The binder covers a surface of β-strands and neighbouring loops on a DUF3630 family protein from Vibrionaceae. All structures and binding effects described here are computed, not measured.

Target sequence: MIFLNKSGSVLHGSALCDELKALLIEHEEYLGSSLIPDLSHINSRAENHTGIDVCDVTFLGGNEYQLDYQYQWSVYNGCADMDLEGEEDSCISFTLEMDGELVFDILEVEQRNTLEEF

Starting minibinder: NRQQQLEQKLKYYDYYYQKAEREARIYKKGLNYAKDNGVAKSKYMKRERKYIKSLIKIYRNKKIIRILLRLLQQ

Here is the predicted structure of the unmutated complex.
């Protein structure tokens, strides 16, 4: 869990984004465990060893913010010509609750139903 | 084997569909905020359209892979 340490009421807005970004940078290791997906969609042996890099925080209105981040993945095969690596850019929204908790919108979507809206 | 390769490709496209859909929703929220508050919105408009176009391409590829998998399982 990640909390913004505030006494009194929270005033949401773009002015808070720098403070939220600094807070999220302090928690990059925790965020790595939460925000880096199972990499098996890339390769069954793909791994992340470095966590995420926090890039930016943007205000979305209400109590909602956008986190922009990136992370790296690699595949070690024991043969140098078969090693693979890459980088992913991603974003996620979070809400800043009245008690100061940051709640991230981590999707749990069934794979079979994703395309009916198109 | 060939079935496993197709299943891996489908898993890859399923992930990137979910990612693009979430990201398009987030950028749409940012665009709406910018419109309502008179903030610069040009980057939000380009980003949302980019992700919608990505979703269409991913949907088409997933449909093809599902057809191929069905044929292999006959």
């Amino acid at each position: 869990m990640i909390f913004l340490n505030k006494s009194g009421s929270v005033l949401h807005g773009s002015a808070l984004c720098d403070e939220l970004k600094a807070l999220l940078i302090e928690h990059e290791e925790y965020l790595g465990s939460s925000l880096i997906p199972d990499l098996s969609h890339i390769n069954s042996r793909a791994e992340n060893h470095t966590g995420i890099d926090v890039c930016d925080v943007t205000f979305l209105g209400g109590n909602e913010y956008q986190l922009d981040y990136q992370y790296q993945w690699s595949v070690y095969n024991g043969c140098a010509d078969m090693d693979l690596e890459g980088e992913e850019d991603s974003c996620i929204s979070f809400t800043l609750e009245m008690d100061g908790e940051l709640v991230f919108d981590i999707l749990e979507v069934e794979q079979r139903n994703t395309l009916e809206e198109f | 084997n060939r079935q496993q390769q197709l299943e891996q490709k489908l898993k890859y496209y399923d992930y990137y569909y979910q990612k693009a859909e979430r990201e398009a929703r987030i950028y749409k929220k940012g665009l709406n905020y910018a419109k309502d508050n008179g903030v610069a919105k040009s980057k939000y408009m380009k980003r949302e359209r980019k992700y919608i176009k990505s979703l269409i391409k991913i949907y088409r590829n997933k449909k093809i892979i599902r057809i191929l998998l069905r044929l292999l399982q006959q």

Helix 1 of the 74-residue binder forms the starting interface. Its Gln8, Lys11, Tyr15 and Tyr16 gather around target His41, its Glu23, Ile26 and Tyr27 meet the strand bearing target Cys91, and its Tyr33 rests on target Phe59 to Gly61. Each variant is compared with the reference, the best design so far.

The first variant combines R22A, E23L and L55F, and predicted binding is reduced. Ala22 only grazes target Leu107, where arginine packed. Leu23 still touches target Cys91 but cannot make glutamate's hydrogen bonds to that residue's backbone and to target Ser90. Position 55, in helix 2, stays off the interface. The pose shifts, and no single mutation can be blamed.

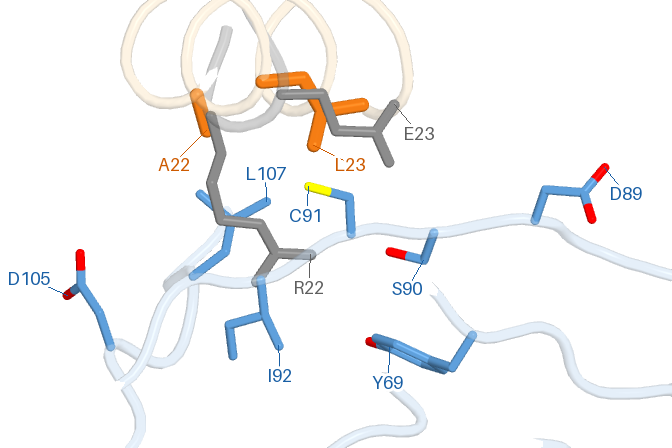
R22A and E23L near target Ser90, Cys91 and Leu107, with old side chains gray, new ones orange and target residues blue. In every panel, a dashed line is a polar contact in that particular model; the discussion ignores those that don't recur across predictions.

A34Y, in helix 1, scores far below the reference. Ala34 has no stable target contact, and the variant cannot be placed reliably. Tyrosine may be too bulky here, though the contacts offer no explanation.

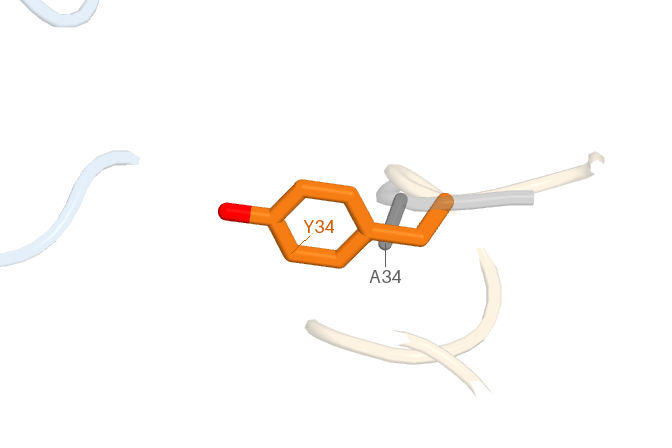
A34Y, overlaid on the reference pose.

E23R is computed to be strongly unfavorable, leaving the binding mode uncertain. Glu23 hydrogen-bonds to target Ser90 and the Cys91 backbone. Arginine is longer, positive and a hydrogen-bond donor, so it probably cannot replace a carboxylate acceptor against this strand.

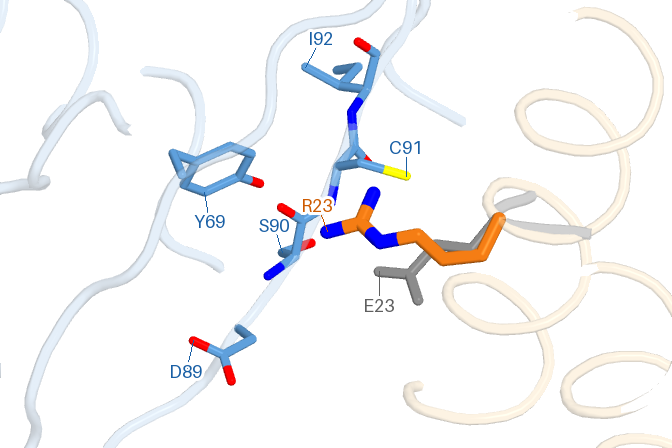
E23R, overlaid on the reference pose beside target Ser90 and Cys91.

With K62M, in helix 2, predicted binding is essentially unchanged. Lysine has no steady partner, whereas methionine reaches target Phe118 in a shifted pose. Binder Leu10 meets target Thr114, and binder Asp14 and Gln18 engage target Arg112, without net benefit.

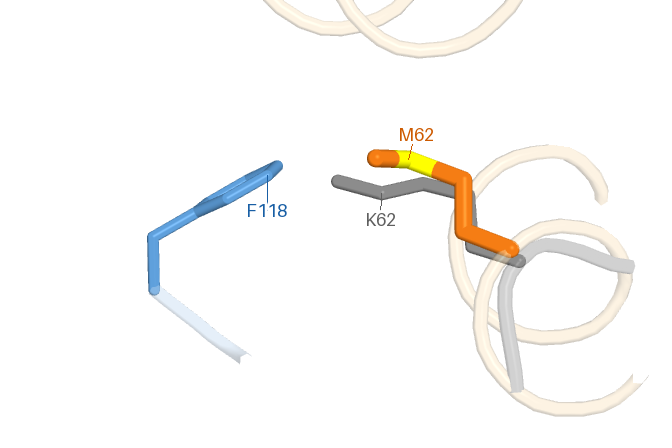
K62M near target Phe118, with the old binder overlaid on the new pose.

K62L comes out ahead in the prediction and becomes the reference. Like lysine, Leu62 makes no lasting target contact. Elsewhere, binder Leu10 packs against target Thr114, binder Asp14 forms a salt bridge with target Arg112, and binder Gln18 meets target Glu110. The benefit may be indirect, but K62M gains similar contacts, so these alone do not explain it.

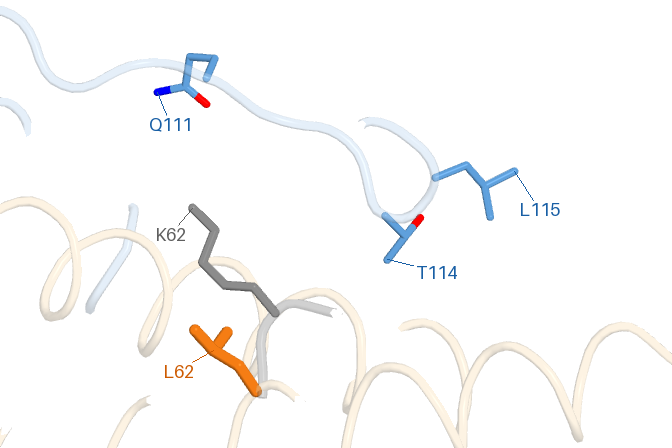
K62L with target Gln111, Thr114 and Leu115.

Together, E21K, Y44E and R66K greatly reduce predicted binding, and no dependable pose emerges. Of the replaced residues, only Tyr44 holds the target, lying against Thr58 and hydrogen-bonding to the Phe59 backbone. Trading its ring for a short acidic side chain is a plausible cause, but is not tested alone.

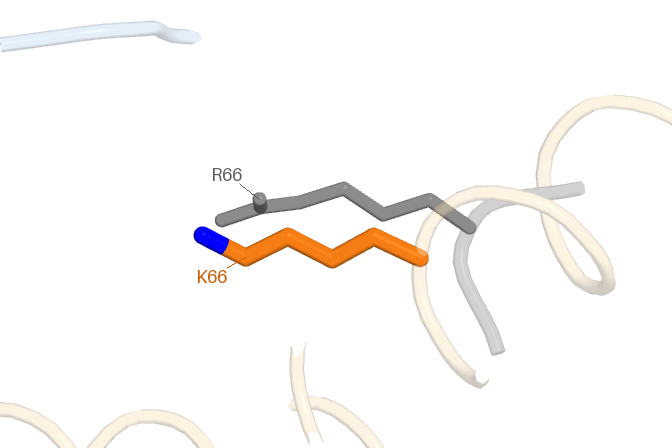
R66K, overlaid on the reference pose.

D14N scores about level with the reference and is not kept. Removing the charge costs the salt bridge to target Arg112, but Asn14 hydrogen-bonds to the backbone of target Glu110 and touches target Phe118, which may compensate.

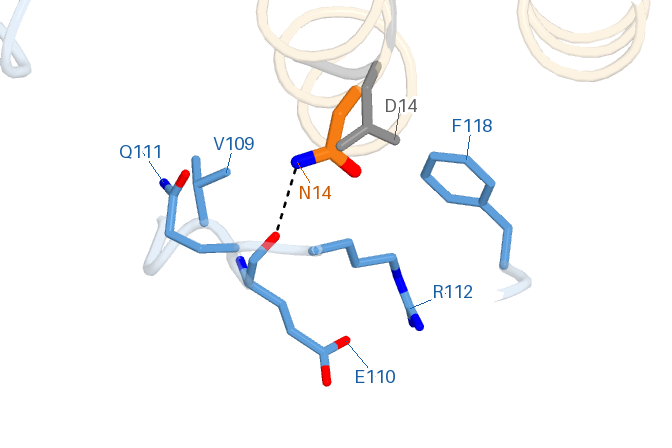
D14N with target Glu110, Arg112 and Phe118.

K46S leaves predicted binding about the same. Neither lysine nor serine engages the target from this helix 2 position, consistent with the neutral result.

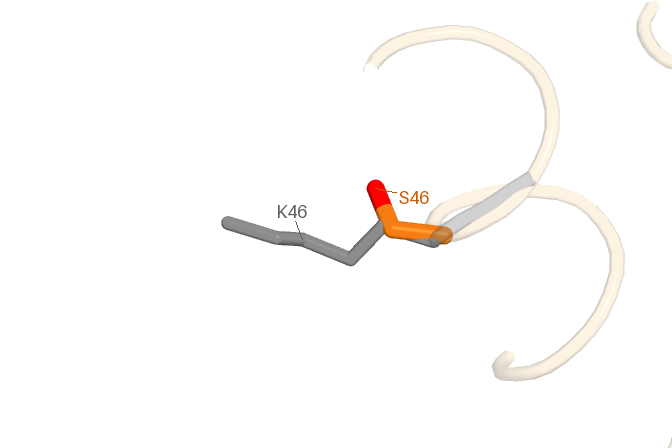
Close-up of K46S.

Q18I is also computed to be roughly neutral. Gln18 lies against target Val109 and Glu110 and hydrogen-bonds to the latter's backbone, while isoleucine makes no stable contact. Other binder contacts with target Arg112 and Thr114 also lapse, suggesting that this stretch adds little.

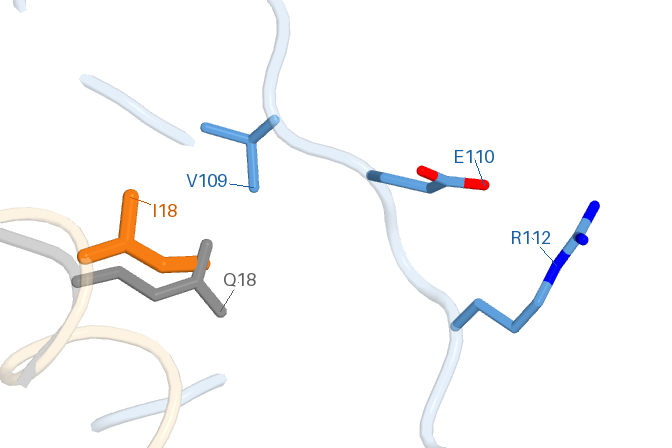
Q18I with target Val109, Glu110 and Arg112.

R47Y improves predicted binding and is carried forward. In helix 2, arginine's salt bridge to target Asp68 gives way to tyrosine packing against target Thr58 and hydrogen-bonding to it. A ring covering the strand surface may be worth more than a flexible ion pair. Distant contacts rearrange too: binder Leu10 and Leu69 reach target Leu115, and binder Asp14 switches from target Arg112 to Thr114.

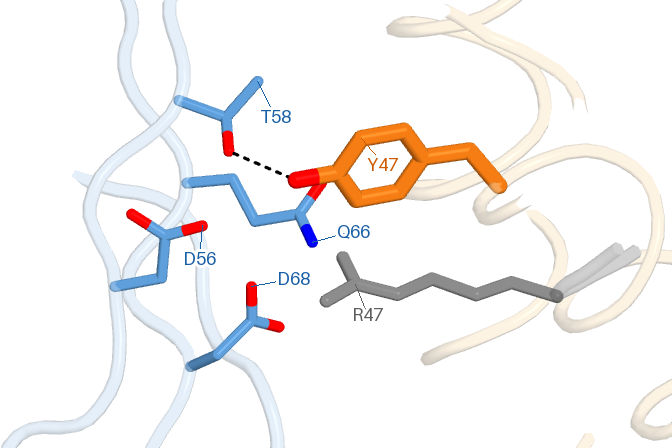
R47Y with target Thr58 and Asp68.

R22H scores below the new reference. Arg22 only brushes target Cys91 and Glu108, whereas histidine hydrogen-bonds to target Asp105 and packs against it and target Leu107. However, the pose shifts and binder Gln8 loses its hydrogen bonds to the backbone of target Ser40 and His41. Losses elsewhere may therefore outweigh the local gain.

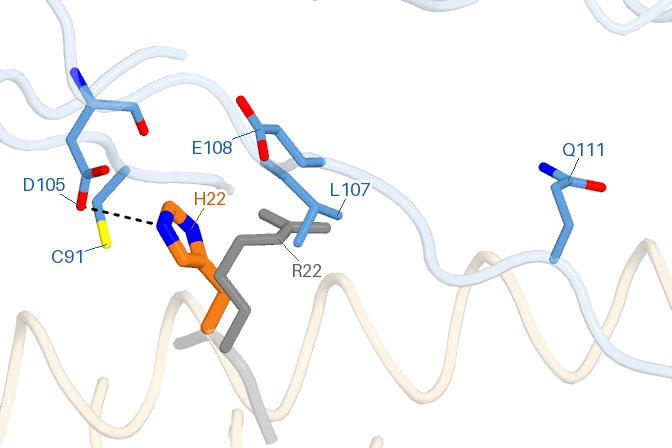
R22H with target Cys91, Asp105, Leu107 and Glu108.

The combination of K9M, R22H and I65V is computed to be favorable, and all three enter the reference. His22 replaces arginine's glancing contacts with a hydrogen bond to the backbone of target Asp105 and packing on target Leu107, this time with binder Gln8 keeping its bonds. Position 9 remains off the interface, and Val65 gives up isoleucine's contact with target Thr114. The salt bridge from binder Asp14 to target Arg112 returns, as it does with R22H alone. K9M, I65V or both evidently make the difference, perhaps by accommodating histidine without displacing the binder.

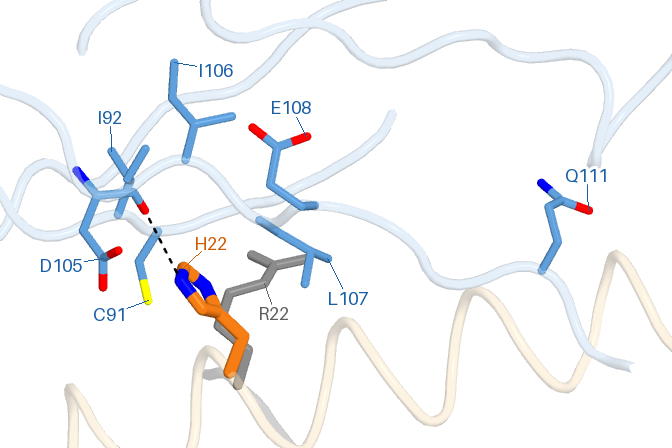
R22H with target Asp105, Ile106 and Leu107.

On this background, D14N again leaves predicted binding essentially unchanged. A hydrogen bond to the backbone of target Glu110 once more replaces the salt bridge to target Arg112, so the charge appears dispensable. The reference keeps Asp14.

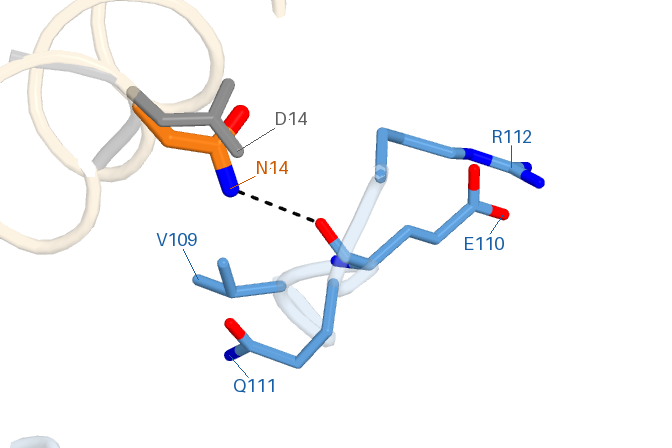
D14N with target Glu110 and Arg112.

Y33F comes out about even in the prediction and is not adopted. Phenylalanine covers target Phe59, Leu60 and Gly61 just as tyrosine does, suggesting that the ring supplies the contact and the hydroxyl adds little.

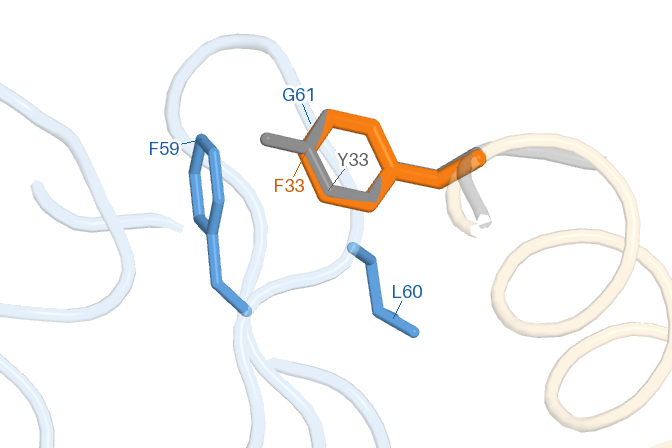
Y33F with target Phe59, Leu60 and Gly61.

A variant carrying Y16F, Y47P and L72S falls far behind in the prediction. Tyr16 packs against target His41 and Glu88 and hydrogen-bonds to the latter, while Phe16, lacking the hydroxyl, only skims target Tyr71 and Glu88. Pro47 loses the contact with target Thr58 and may distort helix 2, and Ser72 loses a faint contact with target Thr114. The pose shifts, and the individual effects cannot be separated.

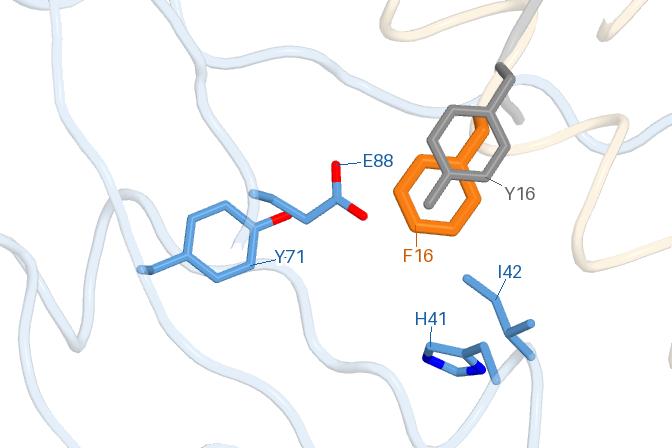
Y16F with target His41, Tyr71 and Glu88.

Y15P sharply reduces predicted binding. Tyrosine spans target Pro37, His41 and Val109, of which proline retains only Val109. The binder moves, and its Gln8 and Lys11 lose hydrogen bonds to the target loop around Ser40. Proline lacks a backbone NH, so it probably disrupts helix 1 as well as removing aromatic packing.

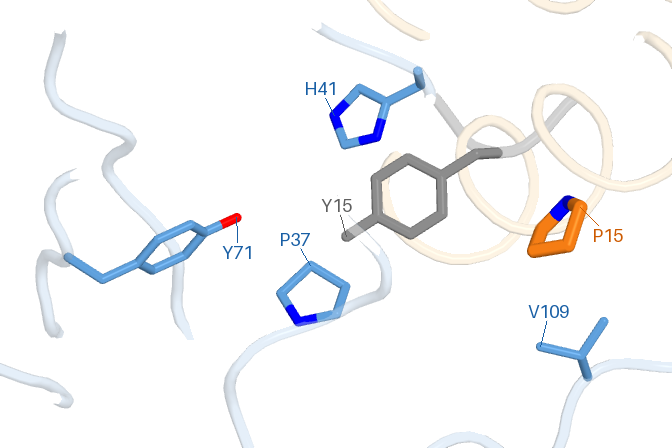
Y15P with target Pro37, His41 and Val109.

D14W scores on a par with the reference and is not retained. Tryptophan exchanges the salt bridge to target Arg112 for packing against target Glu110 and Leu115 and a hydrogen bond to the Glu110 backbone. Position 14 seems to tolerate very different side chains, each finding its own partners.

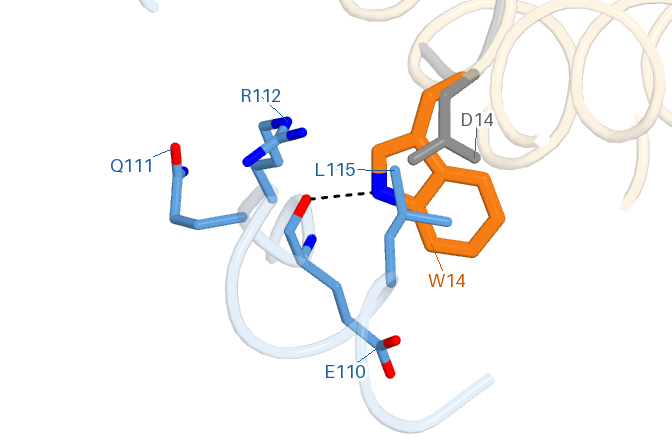
D14W with target Glu110, Arg112 and Leu115.

The best design carries K9M, R22H, R47Y, K62L and I65V. Its interface is modelled with confidence, and its predicted binding is far better than that of the starting design.

Final sequence: NRQQQLEQMLKYYDYYYQKAEHEARIYKKGLNYAKDNGVAKSKYMKYERKYIKSLIKIYRNLKIVRILLRLLQQ

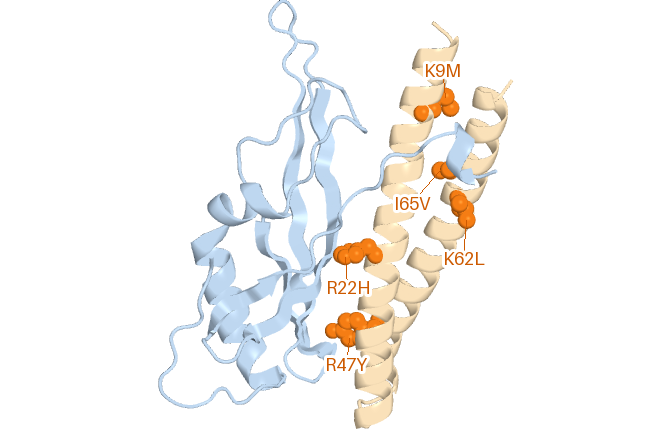
The final complex, with the target pale blue, the binder pale orange and the mutated side chains as orange spheres.

The predictions favor a binder whose first helix carries most of the interface. At the target's Ser40 and His41 loop, this means hydrogen-bonding side chains at binder positions 8 and 11 and tyrosines at 15 and 16. Along the strands, it means an acceptor such as binder Glu23 for the target Cys91 backbone, hydrophobic packing from binder Ile26 and Tyr27, binder Lys29 opposite target Glu64, and an aromatic ring at position 33. Of these, only positions 15, 23 and 33 are probed individually.

In helix 2, the predictions favor tyrosine at 47, over target Thr58, and leucine at 62. Histidine at binder position 22, facing target Asp105 and Leu107, is favored only in the variant that includes K9M and I65V. Binder positions 14, 18 and 46 tolerate the substitutions tried, and extra contacts with the target's C-terminal stretch do not reliably help. The computed results argue against proline in the contacting helices, arginine at 23, tyrosine at 34 and, less certainly, glutamate at 44.